Engineer: One loop tryptophan stands out on this target, the minor tail protein from Nocardia. The binder is a nanobody. Here are both chains, numbered sequentially as shown.

Target sequence: MPMIVVTGGESFQPSGMNKNGTQKLTGSWAEITGWTADTGNYPGSTLSGNGLRAQGSNPNASVNATLAFSGASGTGPTQQARILVNGTVVATGQQLIGASGTLTASATVALSEGDVVTVQAFGTAQLSGWESTISAAGSHVRIT
Starting nanobody: EVQLVESGGGLVQAGGSLRLSCVASGIIISDEKMAWYRQPPGNERDWVATIKGDIALYADSVKGRFTVSRDNAKNTLYLQMNSLEPEDTATYYCWDSDEAIWGQGTLVTVSS

The two are predicted to dock like this:
Amino acid sequence: MPMIVVTGGESFQPSGMNKNGTQKLTGSWAEITGWTADTGNYPGSTLSGNGLRAQGSNPNASVNATLAFSGASGTGPTQQARILVNGTVVATGQQLIGASGTLTASATVALSEGDVVTVQAFGTAQLSGWESTISAAGSHVRIT
Amino acid sequence: EVQLVESGGGLVQAGGSLRLSCVASGIIISDEKMAWYRQPPGNERDWVATIKGDIALYADSVKGRFTVSRDNAKNTLYLQMNSLEPEDTATYYCWDSDEAIWGQGTLVTVSS
């Protein structure tokens, strides 16, 4: 196994980040910002811009994004999230209809050391500017 | 530190009126989006009304009966509910866009 040649200690480690602050959605896919690495629960986690860096390599890494939303106004507001790896969409979660809830997106994907996971979301509303808001509580990304 | 506290709920007969209040502390209410939602017993939380600046939107089921307003001097959001019907029975929650937070809710029960 050539992994021994590269690192005896460069095994895959889980990583996490949690959202800080709120973010108002718009009618277009937008990157979710305002993240803090969850080094307490996922030691070694680091960020690159608004993305979570993978630690080590895993050909079948599990990537999960969870975004709590609330405050959608009007008839039939929708929200949806998606996961990107190095800027390429790898999963799009279920569209949800409603005033509040939890958006999820999940992927099983090959990750290499330093790959960057980001999340995008959008919402709709009866009037522009009245879309739902992503809250800090309940919003996170995990690579496991 | 930021809190929203709803009050003014209670038991009322169909056709009656109530005025709900939502007092904010830890923030100064702005012209940004604030809203009322309600959760009927055993159901999910439904949108009722939203105010942003001077513009208000209402769910079809409450148009013409409910009025949302705010008084910045009192740091308070209001919901005036007229012509109440039994289907208006729910816990009513205030929501604020700046912090994306909810109040604790106030129960409104409308009897036949």

The tryptophan is W130. What holds it at the start?

Analyst: Every structure and every outcome we discuss is a computer prediction; nothing here is measured in a lab. In the starting model, the binder's K33 (CDR1) lies against W130, and its side chain hydrogen-bonds to the backbone of G71, W130 and E131. From CDR2, T50, K52, I55 and L57 also pack on W130. Elsewhere, the binder's W95 (CDR3) reaches S70, G71 and T133, Y37 and W47 (framework) cover G71 to G74 and A99, and E32 (CDR1) forms a salt bridge with K24.

Engineer: That is the first parent, meaning the best design so far. The first design is S97V+A100F, both in CDR3. S97 only grazes T22, K24 and T133, while A100 packs on T133 and S135. What is the binding consequence?

Analyst: Reduced binding is predicted, by a large margin, so the parent stays. The model finds no placement it trusts, which leaves no new contacts to read. Phenylalanine is much larger than alanine and may not fit beside T133 and S135, but S97V could share the blame.

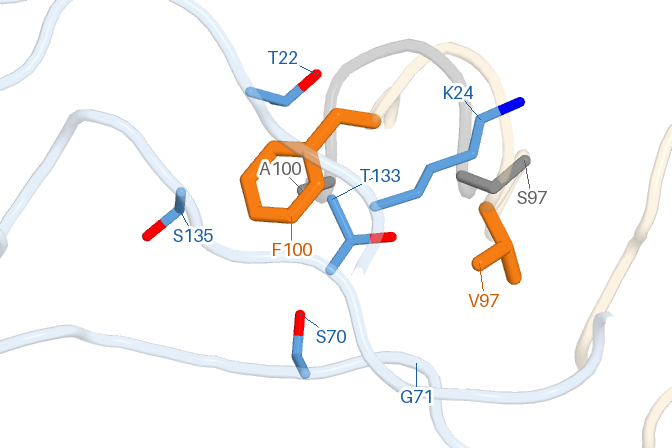
Close-up of S97V and A100F, with the old side chains gray, the new ones orange and the target's T22, K24, S70, G71, T133 and S135 blue. Throughout, dashed lines are the polar contacts of just the one model drawn; the description keeps to bonds found in a majority of the models.

Engineer: Next is D54G+A100I. D54, in CDR2, has no steady contact with the target; A100 still packs on T133 and S135. Is this an affinity-maturing change?

Analyst: No, it is predicted to erode affinity, again by a lot. The parent is unchanged. This pose is unreliable too. Isoleucine is also bulkier than alanine, so crowding at 100 is a fair guess, though D54G is not ruled out.

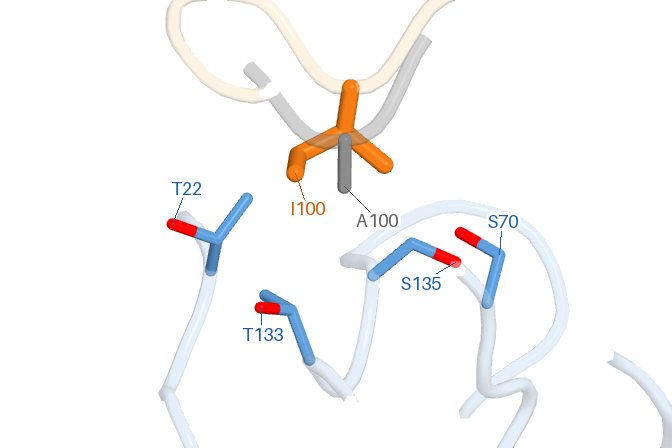
Close-up of A100I beside the target's T22, S70, T133 and S135.

Engineer: Now a single swap, I55E. I55 sits in CDR2 and packs on W130. Is the variant going to bind worse?

Analyst: Yes, worse, according to the prediction, and the parent holds. E55 still packs on W130, but E32 loses its salt bridge with K24 and L57 lets go of Q126. The likely reason is that a charged side chain suits the face of a tryptophan less well than a greasy one.

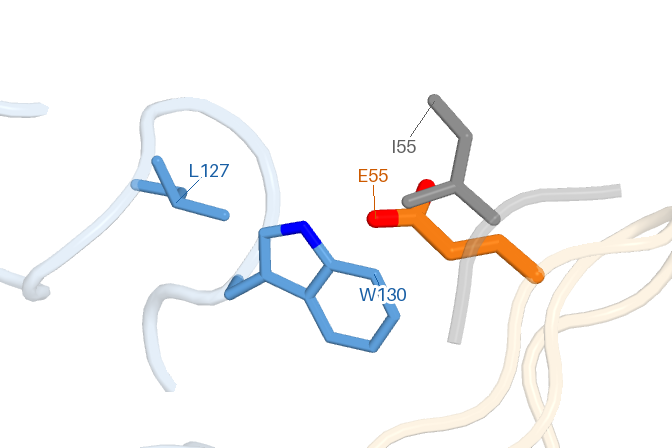
Close-up of I55E beside the target's L127 and W130.

Engineer: I55Y+S97R, then. I55 packs on W130, and S97 only brushes T22, K24 and T133. What happens to complex formation?

Analyst: It is predicted to be disfavoured, so neither swap is kept. Y55 moves its packing to L127. R97 gains plenty: a salt bridge with E131, hydrogen bonds to the backbone of G129 and E131, and packing on K24 and G129. Yet E32 loses K24, and K33 loses its hydrogen bonds to W130 and E131. One plausible cost is R97's positive charge lying against K24, which is also positive.

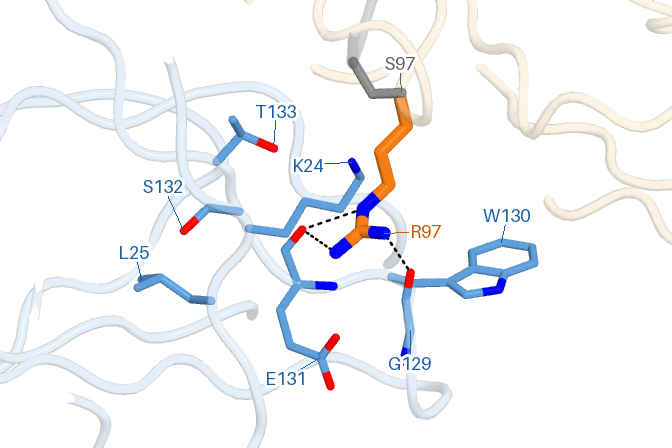
Close-up of S97R beside the target's K24, L25, G129, W130, E131, S132 and T133.

Engineer: The next design is E99R+A100E in CDR3. E99 just grazes T22, and A100 packs on T133 and S135. What is the consequence for binding?

Analyst: Much reduced binding is predicted, and the parent stands. There is no dependable pose to interpret. Glutamate is another side chain larger than alanine at 100, so lack of room may matter here as well, but E99R changed alongside it.

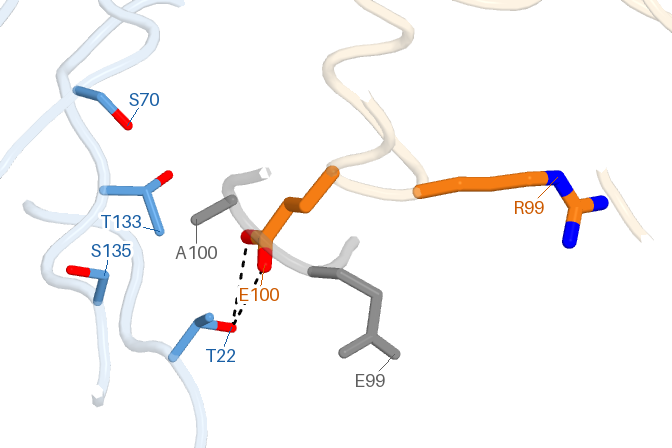
Close-up of E99R and A100E beside the target's T22, S70, T133 and S135.

Engineer: T50L stands alone. T50, in CDR2, hydrogen-bonds to S73 and packs on S73 and W130. Does the swap mature affinity?

Analyst: No, affinity is predicted to erode, and the parent remains. L50 keeps the packing on S73 and W130 but cannot make the hydrogen bond. Nearby, W47 no longer packs on S73 and L57 loses Q126. Leucine's extra bulk may be pushing these neighbours off their spots.

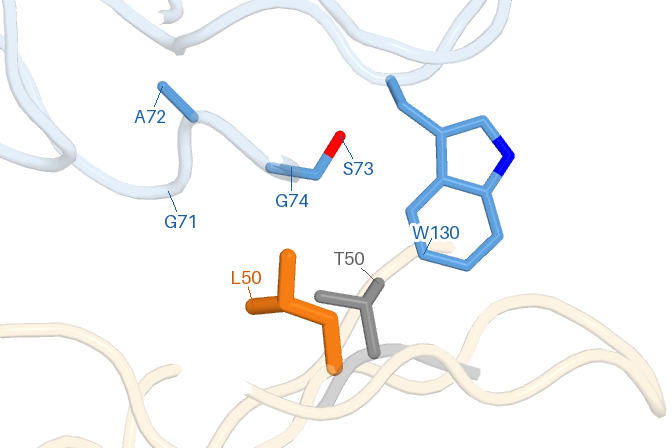
Close-up of T50L beside the target's G71, A72, S73, G74 and W130.

Engineer: Another single swap: D98Y, in CDR3, where D98 barely meets T22. Will it bind worse?

Analyst: No, about equally, as far as the prediction can tell. With no gain, the parent stays. The backbone of Y98 now hydrogen-bonds to T22, while E32 loses its salt bridge with K24. Those changes may roughly offset each other.

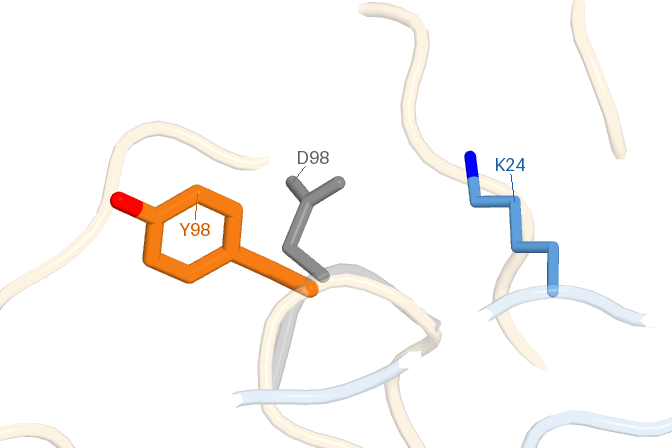
Close-up of D98Y beside the target's K24.

Engineer: Then M34I+T50G+S97E. M34 (CDR1) has no steady target contact, T50 has its hydrogen bond to S73 and its packing on S73 and W130, and S97 only grazes T22, K24 and T133. What is the effect on complex formation?

Analyst: It is predicted to be strongly favoured, so all three swaps carry forward into a new parent. E97 packs on K24 and forms a salt bridge with it, a natural match of opposite charges. G50 merely brushes W130, and I34 touches nothing on the target. K33 gains a hydrogen bond to S73 and Y37 gains packing on A72, while L57 loses Q126. E97 is the obvious candidate for the gain, but the three swaps were never separated.

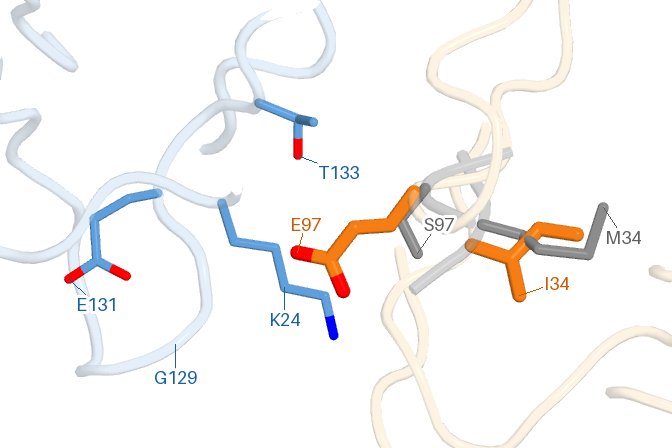
Close-up of M34I and S97E beside the target's K24, G129, E131 and T133.

Engineer: On that parent, K52R+I55M+E99D. K52 (CDR2) hydrogen-bonds to the backbone of G129 and packs on G129 and W130, with K24's like charge close by. I55 now only skims L127 and W130, and E99 skims T22. What is the binding consequence?

Analyst: Strongly reduced binding is predicted, so the parent is kept. The contacts do not explain it well: R52 keeps the hydrogen bond to G129 and the packing on W130, M55 packs on W130, and D99 still skims T22. A100 even gains S135, and the listed losses are small, such as Y37's packing on A72. The cause stays open.

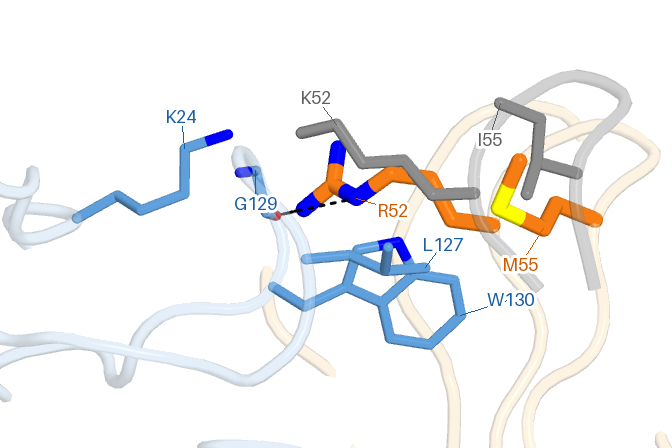
Close-up of K52R and I55M beside the target's K24, L127, G129 and W130.

Engineer: G50R+I55R+L57Y changes three CDR2 positions. G50 brushes W130, I55 brushes L127 and W130, and L57 packs on both. Is it affinity-maturing?

Analyst: No, a large loss of affinity is predicted, and the parent holds. The model cannot settle the complex. Two long, charged arginines in place of a glycine and an isoleucine probably crowd the area around W130, though L57Y may contribute.

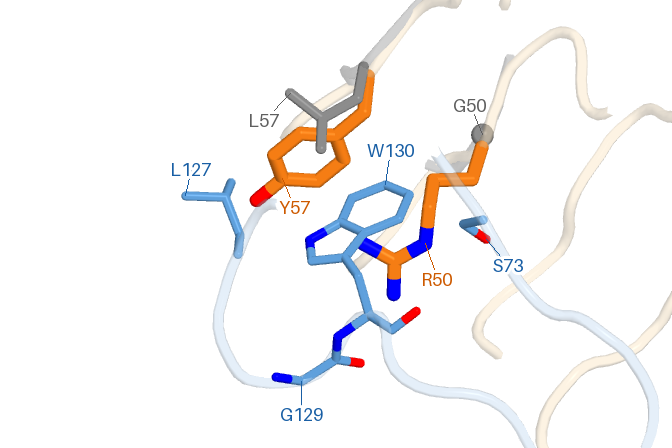
Close-up of G50R and L57Y laid onto the parent's pose, beside the target's S73, L127, G129 and W130.

Engineer: S30D+E97V is next. S30, in CDR1, has no steady contact with the target, and E97 holds K24 by packing and a salt bridge. Does the variant bind worse?

Analyst: Yes, far worse by prediction, and E97 stays in the parent. No credible pose comes out. Valine has no charge to offer K24, which is a reasonable suspect, but S30D changed too.

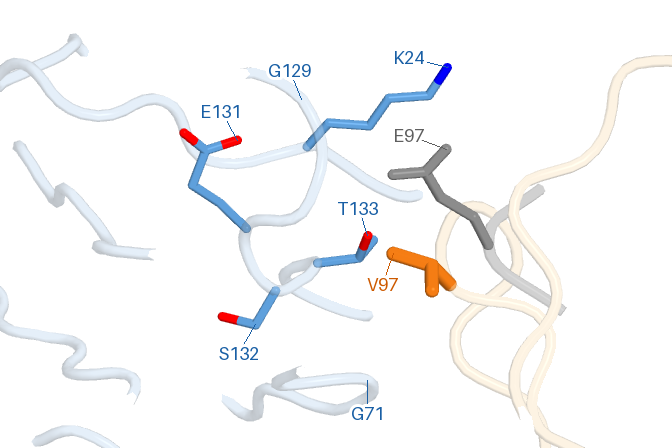
Close-up of E97V laid onto the parent's pose, beside the target's K24, G71, G129, E131, S132 and T133.

Engineer: D98E is a single swap that keeps the charge and lengthens the side chain. In this parent, the backbone of D98 hydrogen-bonds to T22. What does it do to complex formation?

Analyst: Complex formation is predicted to be favoured, a plain gain, so D98E joins the parent. The contacts give little reason: E98 only grazes T22, and the backbone hydrogen bond is gone. W47 does gain packing on W130, which may help indirectly.

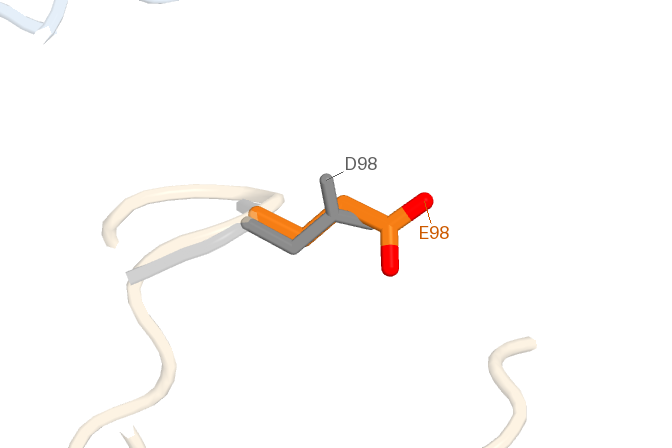
Close-up of D98E, where no target residue is close enough to be drawn.

Engineer: Now G50D+L57P. G50 brushes W130, and L57 packs on Q126, L127 and W130. What is the binding consequence?

Analyst: Greatly reduced binding is predicted, and the parent is unchanged. D50 gains a hydrogen bond to S73, but P57 keeps only W130. K33 loses its packing on W130 and its hydrogen bonds to W130 and E131. Losing that central hold probably costs more than D50 gains, whichever swap causes it.

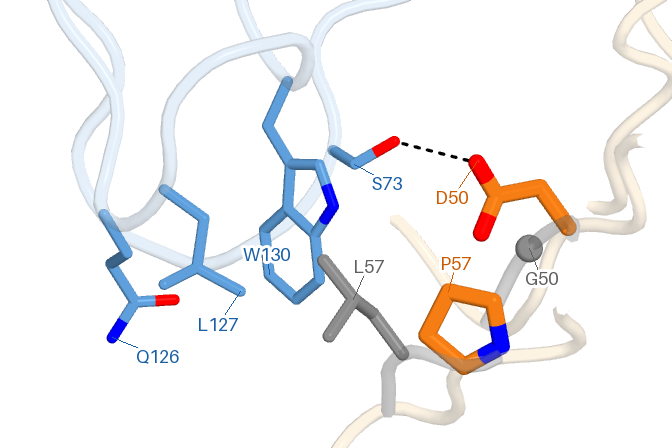
Close-up of G50D and L57P beside the target's S73, Q126, L127 and W130.

Engineer: L57F+E97V, then. L57 packs on Q126, L127 and W130; E97 packs on K24 and pairs with its charge. Would this mature affinity?

Analyst: No, it is predicted to erode it badly, so both old residues stay. Again there is no pose to rely on. The lost charge at 97 may count against it, and so may the larger ring at 57; this design cannot separate them.

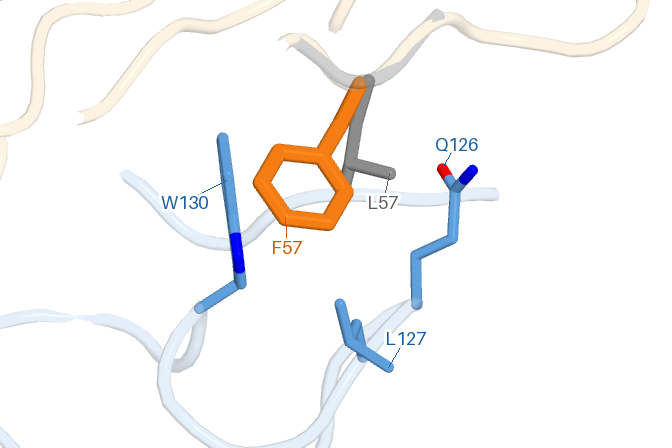
Close-up of L57F laid onto the parent's pose, beside the target's Q126, L127 and W130.

Engineer: D54G+E97S+A100I brings back two earlier swaps. D54 has no steady contact, E97 holds K24, and A100 packs on T133. Is it going to bind worse?

Analyst: Yes, worse is the prediction, and the parent stays. S97 has no steady contact, so the hold on K24 goes. I100 packs on T22 and T133, but I55 loses W130 and W95 loses T133. Serine's missing charge is a likely factor, with the other two swaps still in play.

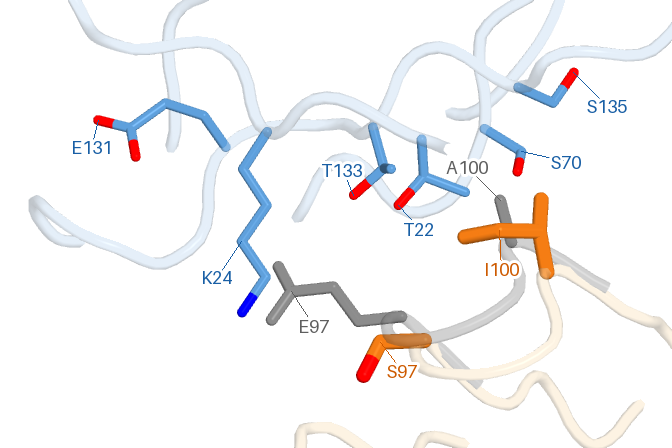
Close-up of E97S and A100I beside the target's T22, K24, S70, E131, T133 and S135.

Engineer: E32T+A56S comes next. E32 makes a salt bridge with K24, and A56, in CDR2, has no steady target contact. What happens to complex formation?

Analyst: It is predicted to be favoured, a plain improvement, and both swaps enter the parent. Neither T32 nor S56 has a steady target contact, so the contacts do not explain the gain. E97 still places a negative charge near K24, which may make E32 dispensable.

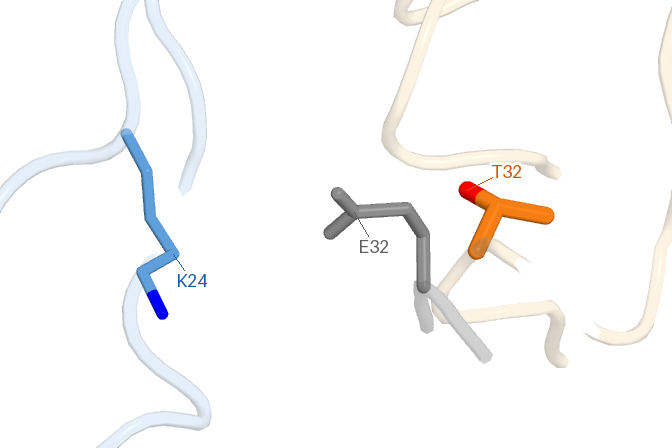
Close-up of E32T beside the target's K24.

Engineer: And I51D, alone? I51 is in CDR2 and only just touches W130. What is the binding consequence?

Analyst: Much reduced binding is predicted, so I51 stays. D51 touches W130 as lightly as before, but W47 loses its hydrogen bond to Q126 and its packing on W130, and L57 loses Q126. A charge in place of a greasy side chain probably disturbs its neighbours.

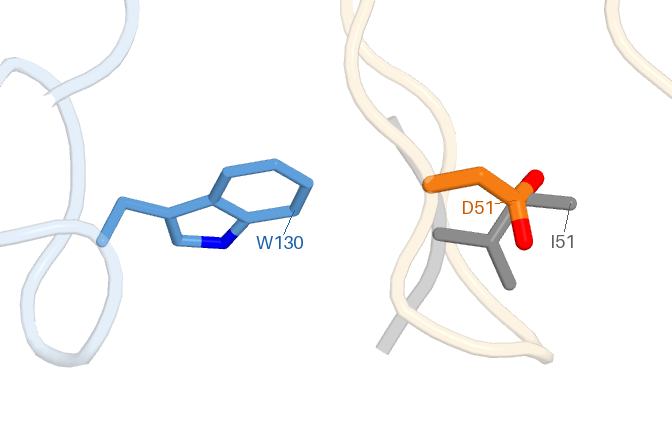
Close-up of I51D beside the target's W130.

Engineer: So which design ends up best?

Analyst: The parent carrying E32T, M34I, T50G, A56S, S97E and D98E. It is predicted to bind far better than the start, though whether it really binds is unknown.

Final nanobody: EVQLVESGGGLVQAGGSLRLSCVASGIIISDTKIAWYRQPPGNERDWVAGIKGDISLYADSVKGRFTVSRDNAKNTLYLQMNSLEPEDTATYYCWDEEEAIWGQGTLVTVSS

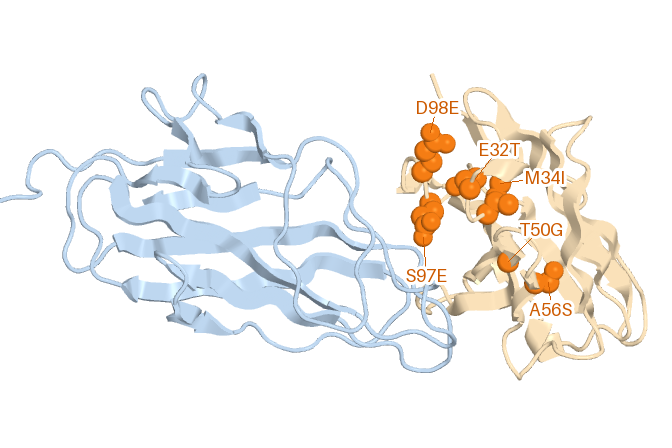
The whole final complex, with the target pale blue, the binder pale orange and the side chains that differ from the start shown as orange spheres.

Engineer: What does this target want from a binder?

Analyst: The predictions favor a firm hold on W130. In the final model, K33 packs on it and hydrogen-bonds to the backbone of W130 and E131, with K52, I55, L57 and W47 around it. Y37 covers G71, A72 and A99, while W95 and W102 sit on S70. K33, Y37, W47, W95 and W102 were never swapped, so their importance is read from contacts alone.

Keep 51 and 55 greasy: I51D and I55E each lose alone. Leucine is the safe choice at 57, since tyrosine, proline and phenylalanine all fail there, though always in company. At 50, go small and uncharged: leucine loses alone, arginine and aspartate lose in combinations, and glycine arrives with a winning set.

Near K24, favor an acid at 97. Valine, arginine and serine all sit in losing designs, though never alone, and the final model shows E97 packing on K24 without a listed salt bridge. At 98, glutamate beats aspartate, for reasons the contacts don't show. Keep 100 small, because every larger residue tried there loses, again always with partners. Finally, don't judge a swap by its new contacts alone: R97 and D50 both gain bonds in designs predicted to bind worse.